A histidine on a loop of the target, a bacterial DUF4129 domain-containing protein, stands out in this binding site: its ring can both rest against aromatic side chains and form hydrogen bonds. The rest of the site mixes helices and loops, with hydrophobic patches among charged residues. The binder was an antibody Fv.

Target sequence: MIRRYRRWRWWQAVGLAQLRIMAIEHWDPLNVYDSPKDAAVYDPYLERAGRMLRRGKGSDSLARYLGNVRTKAMHLDESETTDELFADRVVAWYSLEAPG

Starting Fv: VH: EVQLVESGGGLVQPGGSLRLSCAASGFTSRYRGMHWVRQAPGKGLEWVGWIDDSSGRTDYADSVKGRFTISADTSKNTAYLQMNSLRAEDTAVYYCARALLGLDYWGQGTLVTVSS VL: DIQMTQSPSSLSASVGDRVTITCRASQDVDLGLAWYQQKPGKAPKLLIYSGYMLQSGVPSRFSGSGSGTDFTLTISSLQPEDFATYYCQQFWDSTFTFGQGTKVEIK

Here is the predicted structure of the unmutated complex.
């Protein structure tokens, strides 16, 4: 309970912003990296990812969610390797950076 | 900057055919689909169909499936709506629209009137 | 196909009123929901994408909420230029269905 609240507060202050940068740099299925007006387009899905991470979901669950976002919300072809690699990076980042 | 201009609308008899064009400029690789949406006079918006530029995949509303075909010519930055076996209920303003995570750019529309 | 049902079909309101329009999907669409504004004789304009994300250039008095099957568009303080018809559209499956529209009229 207390750890989850501290992680939620950290998420609001810095966590989402860091993940947004990671998503643009390493994932970016819509190729918005050179469009400042679109920098936040992934935020709704990154917020869900944040909730999954706070609930202790692992890389496999996150990769599956990102794949659904790609094919359903974005209407793109599957790219399992890209989504798996990004999910691994996100889980590792969260384990390292989220408060205790 | 994306601009979309529809053309090819007009008066046509029932059973006839008409081809609409949607000329796009400012298109980039982040653009992920061209949609056709129609609006009968005094009515709401009705999705007609779309083409995914990258795969060429198309889908259509049941009301037009088998009669309408969407295609694209990337060398001309143009999408097409081929309408065959037209019926009075196909009378509408036809819009083309670009998609990212919603239909974020729309043309001004072209009127199709199907009347005997 | 996913059916989209808007409520109400029309409403009358005064400048300054808080306006709420709802959209219900027949199936779970997650956050794949957009809202549009259309004025007579004009093409629709995207207001909200992904359930709650404000499109660039849209005034902050517009907001979206909800996920799954129940979605809401709110105008916090209605302005004269907001009298229009509003549509929701699911953007989750490949049939991209619109709601039937909600006309917002001056009282």
């Amino acid at each position: 309970m207390i750890r989850r609240y501290r992680r939620w507060r950290w998420w609001q202050a810095v966590g989402l912003a860091q993940l947004r940068i990671m998503a643009i740099e390493h994932w970016d299925p819509l190729n918005v990296y050179d469009s400042p007006k679109d920098a936040a387009v992934y935020d709704p899905y990154l917020e869900r990812a944040g909730r999954m991470l706070r609930r202790g979901k692992g890389s496999d669950s996150l990769a599956r969610y990102l794949g659904n976002v790609r094919t359903k919300a974005m209407h793109l072809d599957e790219s399992e390797t890209t989504d798996e690699l990004f999910a691994d990076r996100v889980v590792a980042w969260y384990s390292l950076e989220a408060p205790g | 900057e994306v601009q979309l201009v529809e053309s090819g609308g007009g008066l046509v008899q029932p059973g006839g055919s008409l081809r609409l064009s949607c000329a796009a400029s400012g298109f980039t690789s982040r653009y992920r689909g061209m949609h056709w949406v129609r609006q009968a006079p005094g009515k709401g918006l009705e999705w007609v169909g779309w083409i995914d530029d990258s795969s060429g995949r198309t889908d259509y509303a049941d009301s037009v499936k088998g009669r309408f075909t969407i295609s694209a010519d990337t060398s001309k930055n143009t999408a097409y709506l081929q309408m065959n076996s037209l019926r009075a209920e196909d009378t509408a303003v036809y819009y083309c629209a670009r998609a990212l995570l919603g239909l974020d750019y729309w043309g001004q529309g072209t009127l199709v009137t199907v009347s005997s | 196909d996913i059916q989209m049902t808007q409520s109400p079909s029309s409403l009358s309101a005064s400048v300054g009123d808080r306006v709420t329009i709802t959209c219900r999907a027949s199936q779970d669409v997650d956050l794949g929901l957009a809202w549009y504004q259309q004025k007579p004789g004009k093409a629709p304009k995207l207001l909200i994408y992904s359930g709650y994300m404000l499109q660039s250039g849209v005034p902050s008095r517009f907001s979206g909420s909800g996920s799954g099957t129940d979605f809401t568009l709110t105008i916090s303080s209605l302005q004269p230029e907001d009298f229009a018809t509003y549509y929701c559209q699911q953007f989750w499956d490949s049939t991209f269905t619109f709601g039937q529209g909600t006309k917002v009229e001056i009282k």

Structures and effects on binding were all computed by modelling the complex, and none was measured. Numbering runs sequentially along each chain rather than by an antibody scheme. Binder residues are marked heavy or light, and unmarked residues are the target's.

In the starting design, which served as the current lead, heavy W50, light F91 and light F96 surrounded the histidine, H75. Light CDR-L1 and CDR-L2 covered the helix bearing P44, while heavy CDR-H3 reached L30. Salt bridges joined heavy R30 to D34 and light D30 to R48.

The first step, heavy L100V + light W92F, reduced predicted binding. In CDR-H3, the leucine had rested against L30 and D38, whereas valine only grazed L30 and V41. In CDR-L3, the tryptophan had covered K72 and A73, whereas phenylalanine only brushed K72 and H75. Both smaller side chains probably buried less surface.

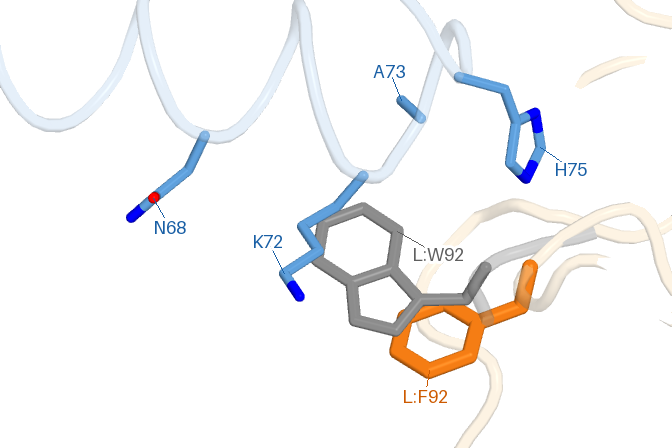
Light W92F near N68, K72, A73 and H75, with the old side chain gray, the new one orange and target residues blue. Each close-up shows one of several predicted models, with close polar atoms joined by dashes; the description keeps to bonds found in a majority of the models.

Heavy L101K + light Y49F gave a predicted loss. The CDR-H3 lysine kept leucine's contact with V41 but traded L30 for a salt bridge to D38, while framework position light 49 loosened its hold on V41. An exposed salt bridge must compete with water and may not repay lost hydrophobic contact.

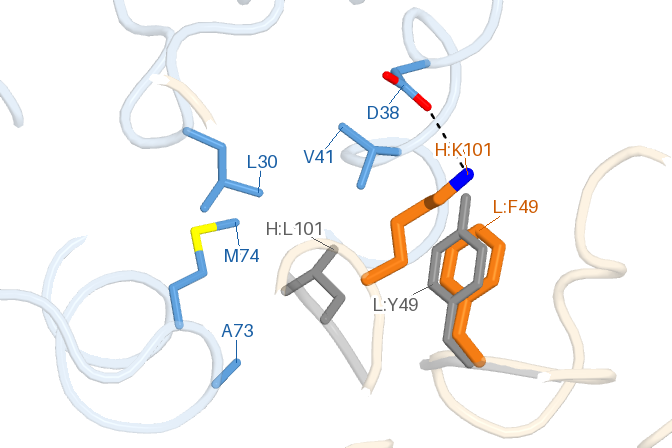
Heavy L101K + light Y49F with L30, D38, V41, A73 and M74.

With heavy S55T + light F96W, predicted binding was essentially unchanged. The CDR-L3 tryptophan lay against H75 as phenylalanine had and added a hydrogen bond, but light F91 shifted from H75 toward A73, possibly offsetting it. The CDR-H2 threonine came just within reach of D77. Neither edit was kept.

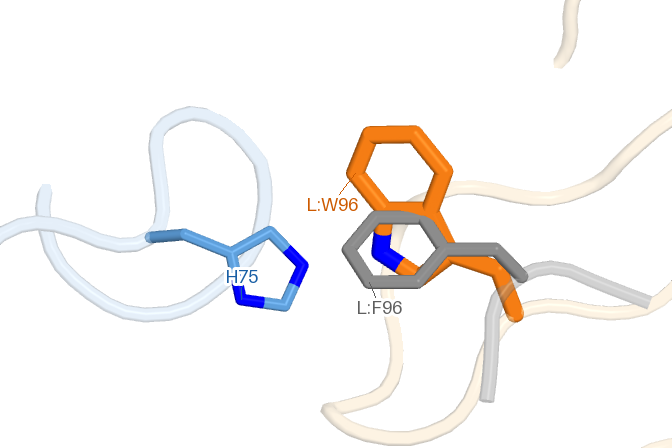
Light F96W beside H75.

Heavy Y105F + light F91L also had no clear predicted effect and was set aside. The CDR-H3 tyrosine's faint contact with K37 disappeared. Leucine in CDR-L3 gave up the ring's contact with H75 but preserved the backbone hydrogen bond, suggesting that the ring was dispensable here.

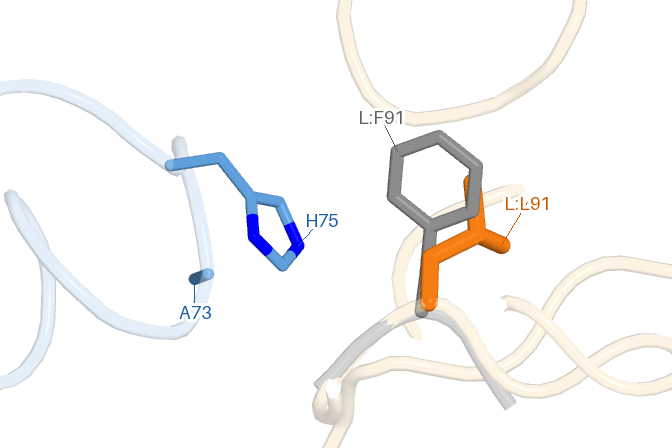
Light F91L with A73 and H75.

Predicted affinity was lower for heavy L101W + light D93T. Tryptophan extended leucine's contacts with L30 and V41 to V32 and D38, but heavy L100 lost L30 and light F91 no longer leaned on H75. CDR-L3 position light 93 only skimmed H75 either way. The larger ring may have gained its contacts at its neighbours' expense.

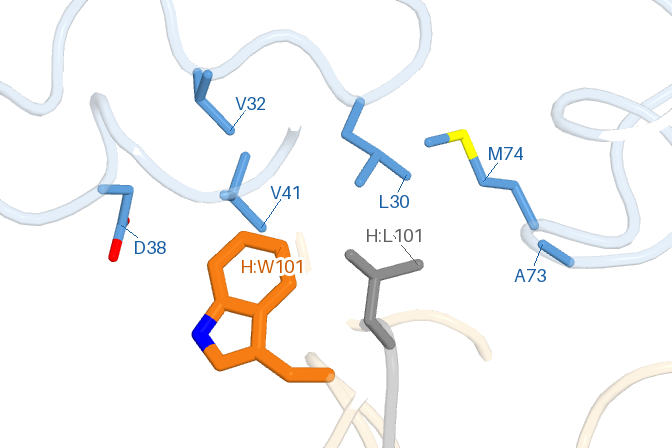
Heavy L101W among L30, V32, D38, V41, A73 and M74.

Light L31Y + light M53L improved predicted binding and became the current lead. In CDR-L1, leucine had reached only P44; tyrosine also met Y45 and hydrogen-bonded to R51. In CDR-L2, methionine's contacts with A40, D43 and P44 gave way to leucine's with V41 and P44. Elsewhere, heavy R32 bonded to the M74 backbone and light D30 to Y65, although CDR-H3 lost L30. Tyrosine plausibly suited a helix offering both nonpolar surface and an arginine, but the two edits were not separated.

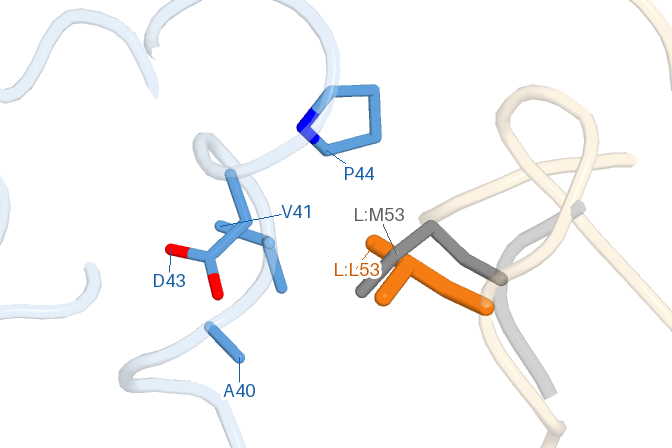
Light M53L with A40, V41, D43 and P44.

Heavy R32K + light S50K + light F91W produced a large predicted loss, and the complex could no longer be modelled reliably. In the current lead, the CDR-H1 arginine bonded to M74, the CDR-L2 serine sat against P44, and the light F91 backbone bonded to H75. Larger residues at the two light-chain positions may have crowded the interface.

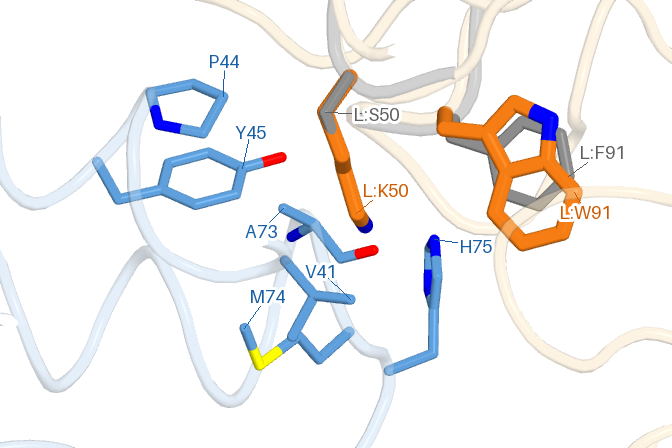
Light S50K + light F91W overlaid on the earlier design's pose, with V41, P44, Y45, A73, M74 and H75.

The predicted effect of light L53F + light F91Y was strongly negative. Phenylalanine kept P44 but exchanged leucine's hydrophobic partner V41 for the charged D43. Tyrosine retained the backbone bond to H75 and touched A73, while light D30 drew back from Y65. These modest shifts did not explain so large a loss.

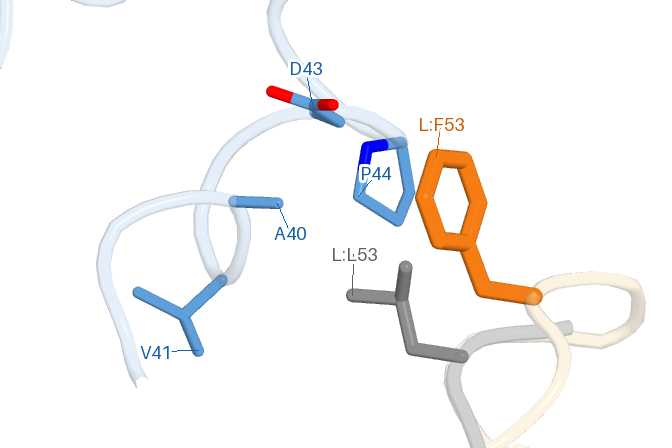
Light L53F with A40, V41, D43 and P44.

Light Q55R + light F96W greatly reduced predicted binding. Tryptophan again added a hydrogen bond to H75, while heavy R32 lost its bond to M74. Neither glutamine nor arginine at light 55, in CDR-L2, made lasting contact with the target. Since light F96W had been tolerated earlier, suspicion fell on the arginine, though the contacts offered no clear mechanism.

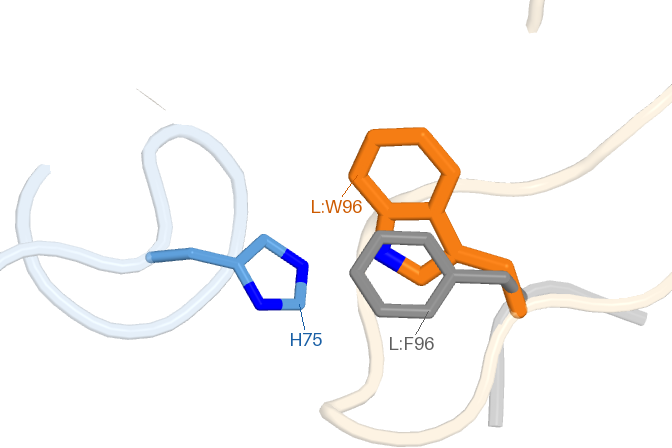
Light F96W next to H75.

For light Y31F + light Y49W, predicted affinity was lower. Phenylalanine still covered P44 and Y45 but, lacking the hydroxyl, could not bond to R51. Tryptophan firmed up a marginal contact with V41, and the bond from heavy R32 to M74 disappeared. The extra hydrophobic contact apparently did not compensate for these polar losses.

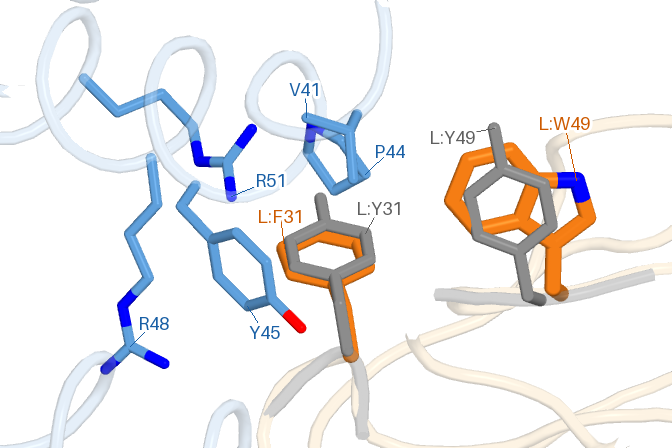
Light Y31F + light Y49W with V41, P44, Y45, R48 and R51.

Light Y31L + light D93L likewise led to a predicted loss. Leucine at light 31 maintained contact with P44 and Y45 but forfeited the R51 bond, while light 93 stayed at the fringe of H75. CDR-H3 regained L30, and heavy R32 left M74. This second loss without the hydroxyl supported a role for it, although other changes accompanied both.

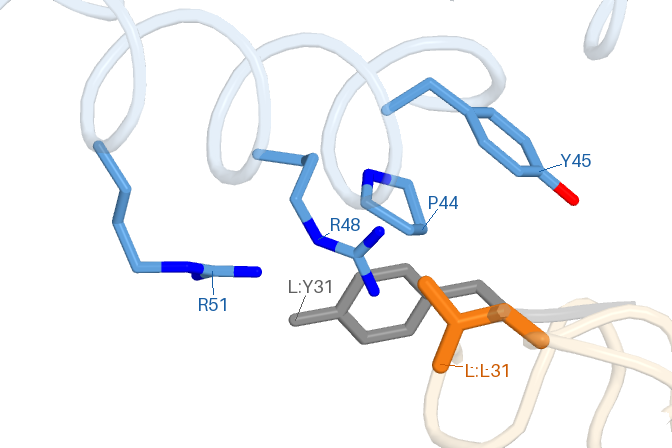
Light Y31L with P44, Y45, R48 and R51.

Predicted binding was sharply reduced by light Y49V + light S50Y + light F96D, which left no trustworthy binding arrangement. The original residues had lain by V41, P44 and H75, respectively. Tyrosine may have been too bulky for the serine's place, and aspartate removed an aromatic partner of the histidine.

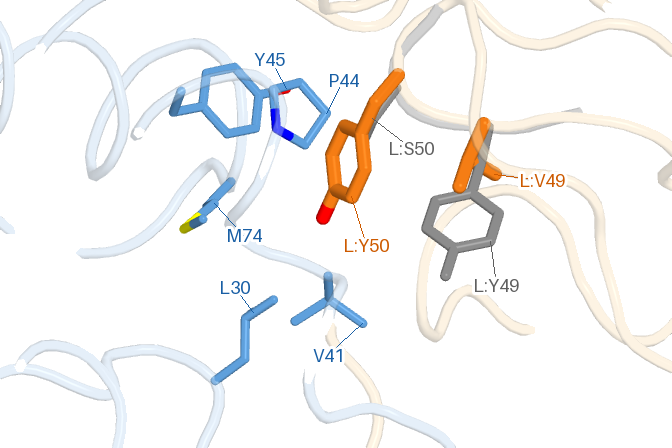
Light S50Y + light Y49V overlaid on the earlier design's pose, with L30, V41, P44, Y45 and M74.

Light G32K + light Y49W caused a large predicted loss, again without a dependable model of the complex. The CDR-L1 glycine had just touched Y45, and the tyrosine had grazed V41. Light Y49W had earlier been compatible with a defined complex, so the lysine, needing space that glycine did not, was the likelier cause.

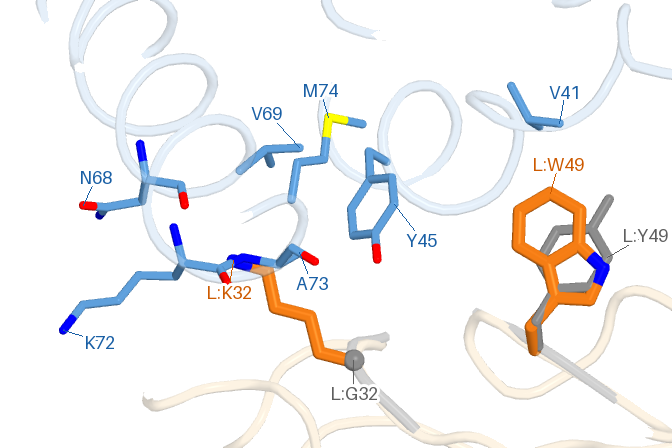
Light Y49W + light G32K overlaid on the earlier design's pose, with V41, Y45, N68, V69, K72, A73 and M74.

With heavy L101M + light G32Y + light F96Y, predicted affinity was far lower and the Fv's placement became uncertain. The replaced residues had met V41, Y45 and H75, respectively. Methionine and tyrosine resemble leucine and phenylalanine, so the ring introduced at the glycine seemed the most disruptive change.

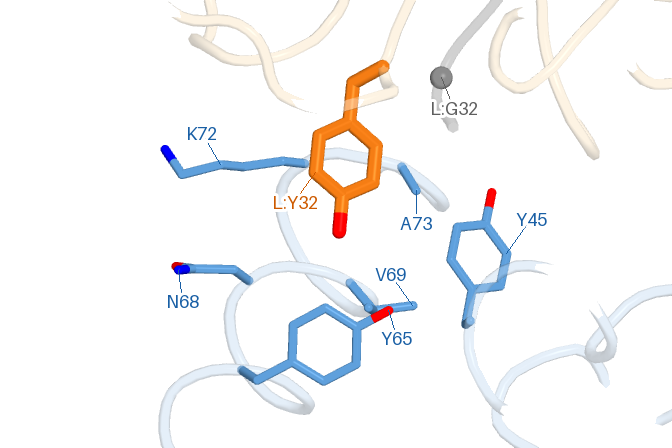
Light G32Y with Y45, Y65, N68, V69, K72 and A73.

Light Y31T + light G32R had a strongly negative predicted effect and yielded no credible complex. Threonine lacks the reach with which tyrosine had spanned P44, Y45 and R51. Arginine put another large side chain in the glycine's place beside Y45, consistent with a shortage of room.

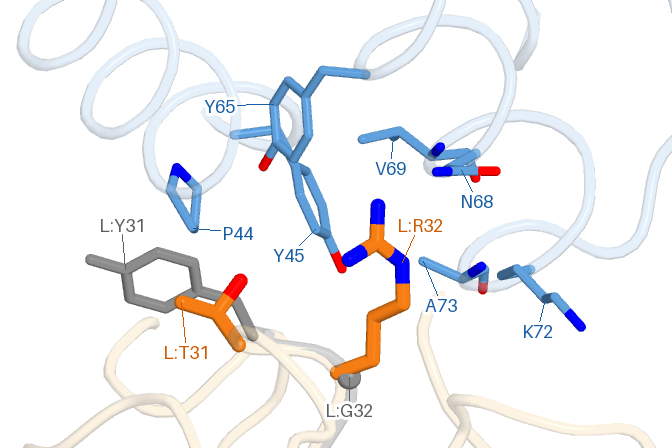
Light Y31T + light G32R overlaid on the earlier design's pose, with P44, Y45, Y65, N68, V69, K72 and A73.

Heavy M34S + light F96W brought a predicted gain, and both edits entered the current lead. Tryptophan added its hydrogen bond to the existing H75 contact. Heavy 34, in CDR-H1, did not engage the target before or after, yet heavy L100 and heavy L101 recovered L30 as heavy R32 moved from L30 and M74 to L76. Because light F96W had brought no gain in other pairings, the benefit probably depended on context, perhaps a repositioning of the heavy-chain loops.

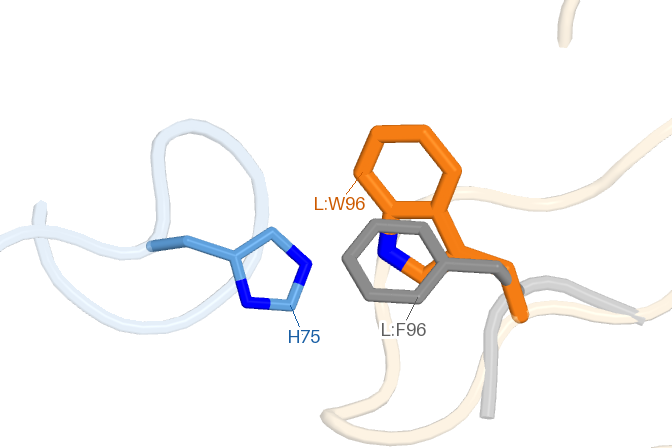
Light F96W against H75.

Heavy D53I + heavy A99S + heavy D104N further improved predicted binding and was carried forward. None of these positions, the first in CDR-H2 and the others in CDR-H3, held a target contact before or after. Heavy L101 shifted from A73 to M74. Altered loop shape or the removal of negative charge may have helped, but the contacts did not settle the cause.

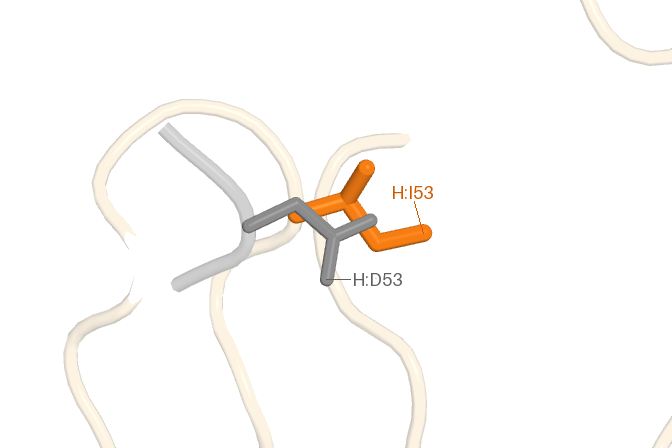
Heavy D53I, with no target residue close enough to be drawn.

Light Y31F + light G32K + light S50H gave a large predicted loss, with no reliable placement on the target. The edits removed the hydroxyl that bonded to R51, filled the glycine's space, and replaced a serine that nestled against P44 and bonded to Y45. Crowding around Y45 was a plausible explanation.

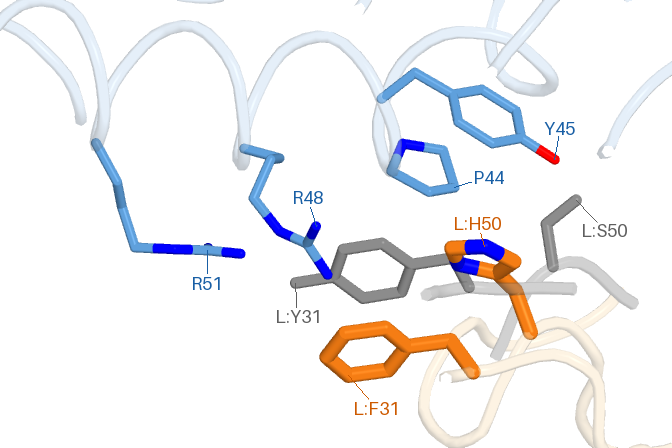
Light S50H + light Y31F with P44, Y45, R48 and R51.

The best design therefore combined light L31Y + M53L + F96W with heavy M34S + D53I + A99S + D104N. Its interface was modelled with confidence, and its predicted binding was greatly improved over the start.

Final Fv: VH: EVQLVESGGGLVQPGGSLRLSCAASGFTSRYRGSHWVRQAPGKGLEWVGWIDISSGRTDYADSVKGRFTISADTSKNTAYLQMNSLRAEDTAVYYCARSLLGLNYWGQGTLVTVSS VL: DIQMTQSPSSLSASVGDRVTITCRASQDVDYGLAWYQQKPGKAPKLLIYSGYLLQSGVPSRFSGSGSGTDFTLTISSLQPEDFATYYCQQFWDSTWTFGQGTKVEIK

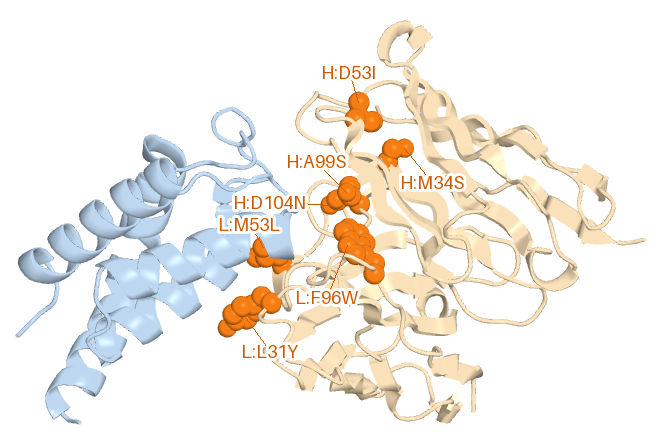
The final complex, with the target pale blue, the binder pale orange and side chains that differ from the start as orange spheres.

For this target, the predictions favored aromatic residues around H75: heavy W50 and, in a suitable background, a hydrogen-bonding tryptophan at light 96, supported by the light 91 backbone. Light W92 supplied broad coverage of N68, V69, K72 and A73. The P44 helix suited tyrosine at light 31, with its hydroxyl reaching R51, and leucine at light 53. Leucines at heavy 100 and 101 served the hydrophobic patch around L30, while heavy R30, heavy R57 and light D30 paired with D34, D77 and R48.

The predictions argued most strongly for keeping light G32 and light S50 small, since every design enlarging either lost its defined complex. They also disfavored removing the light Y31 hydroxyl, shrinking light W92, placing charge or bulk at heavy 101, or enlarging light F91. Because edits always came in combination, these preferences remained inferences from the pattern across steps.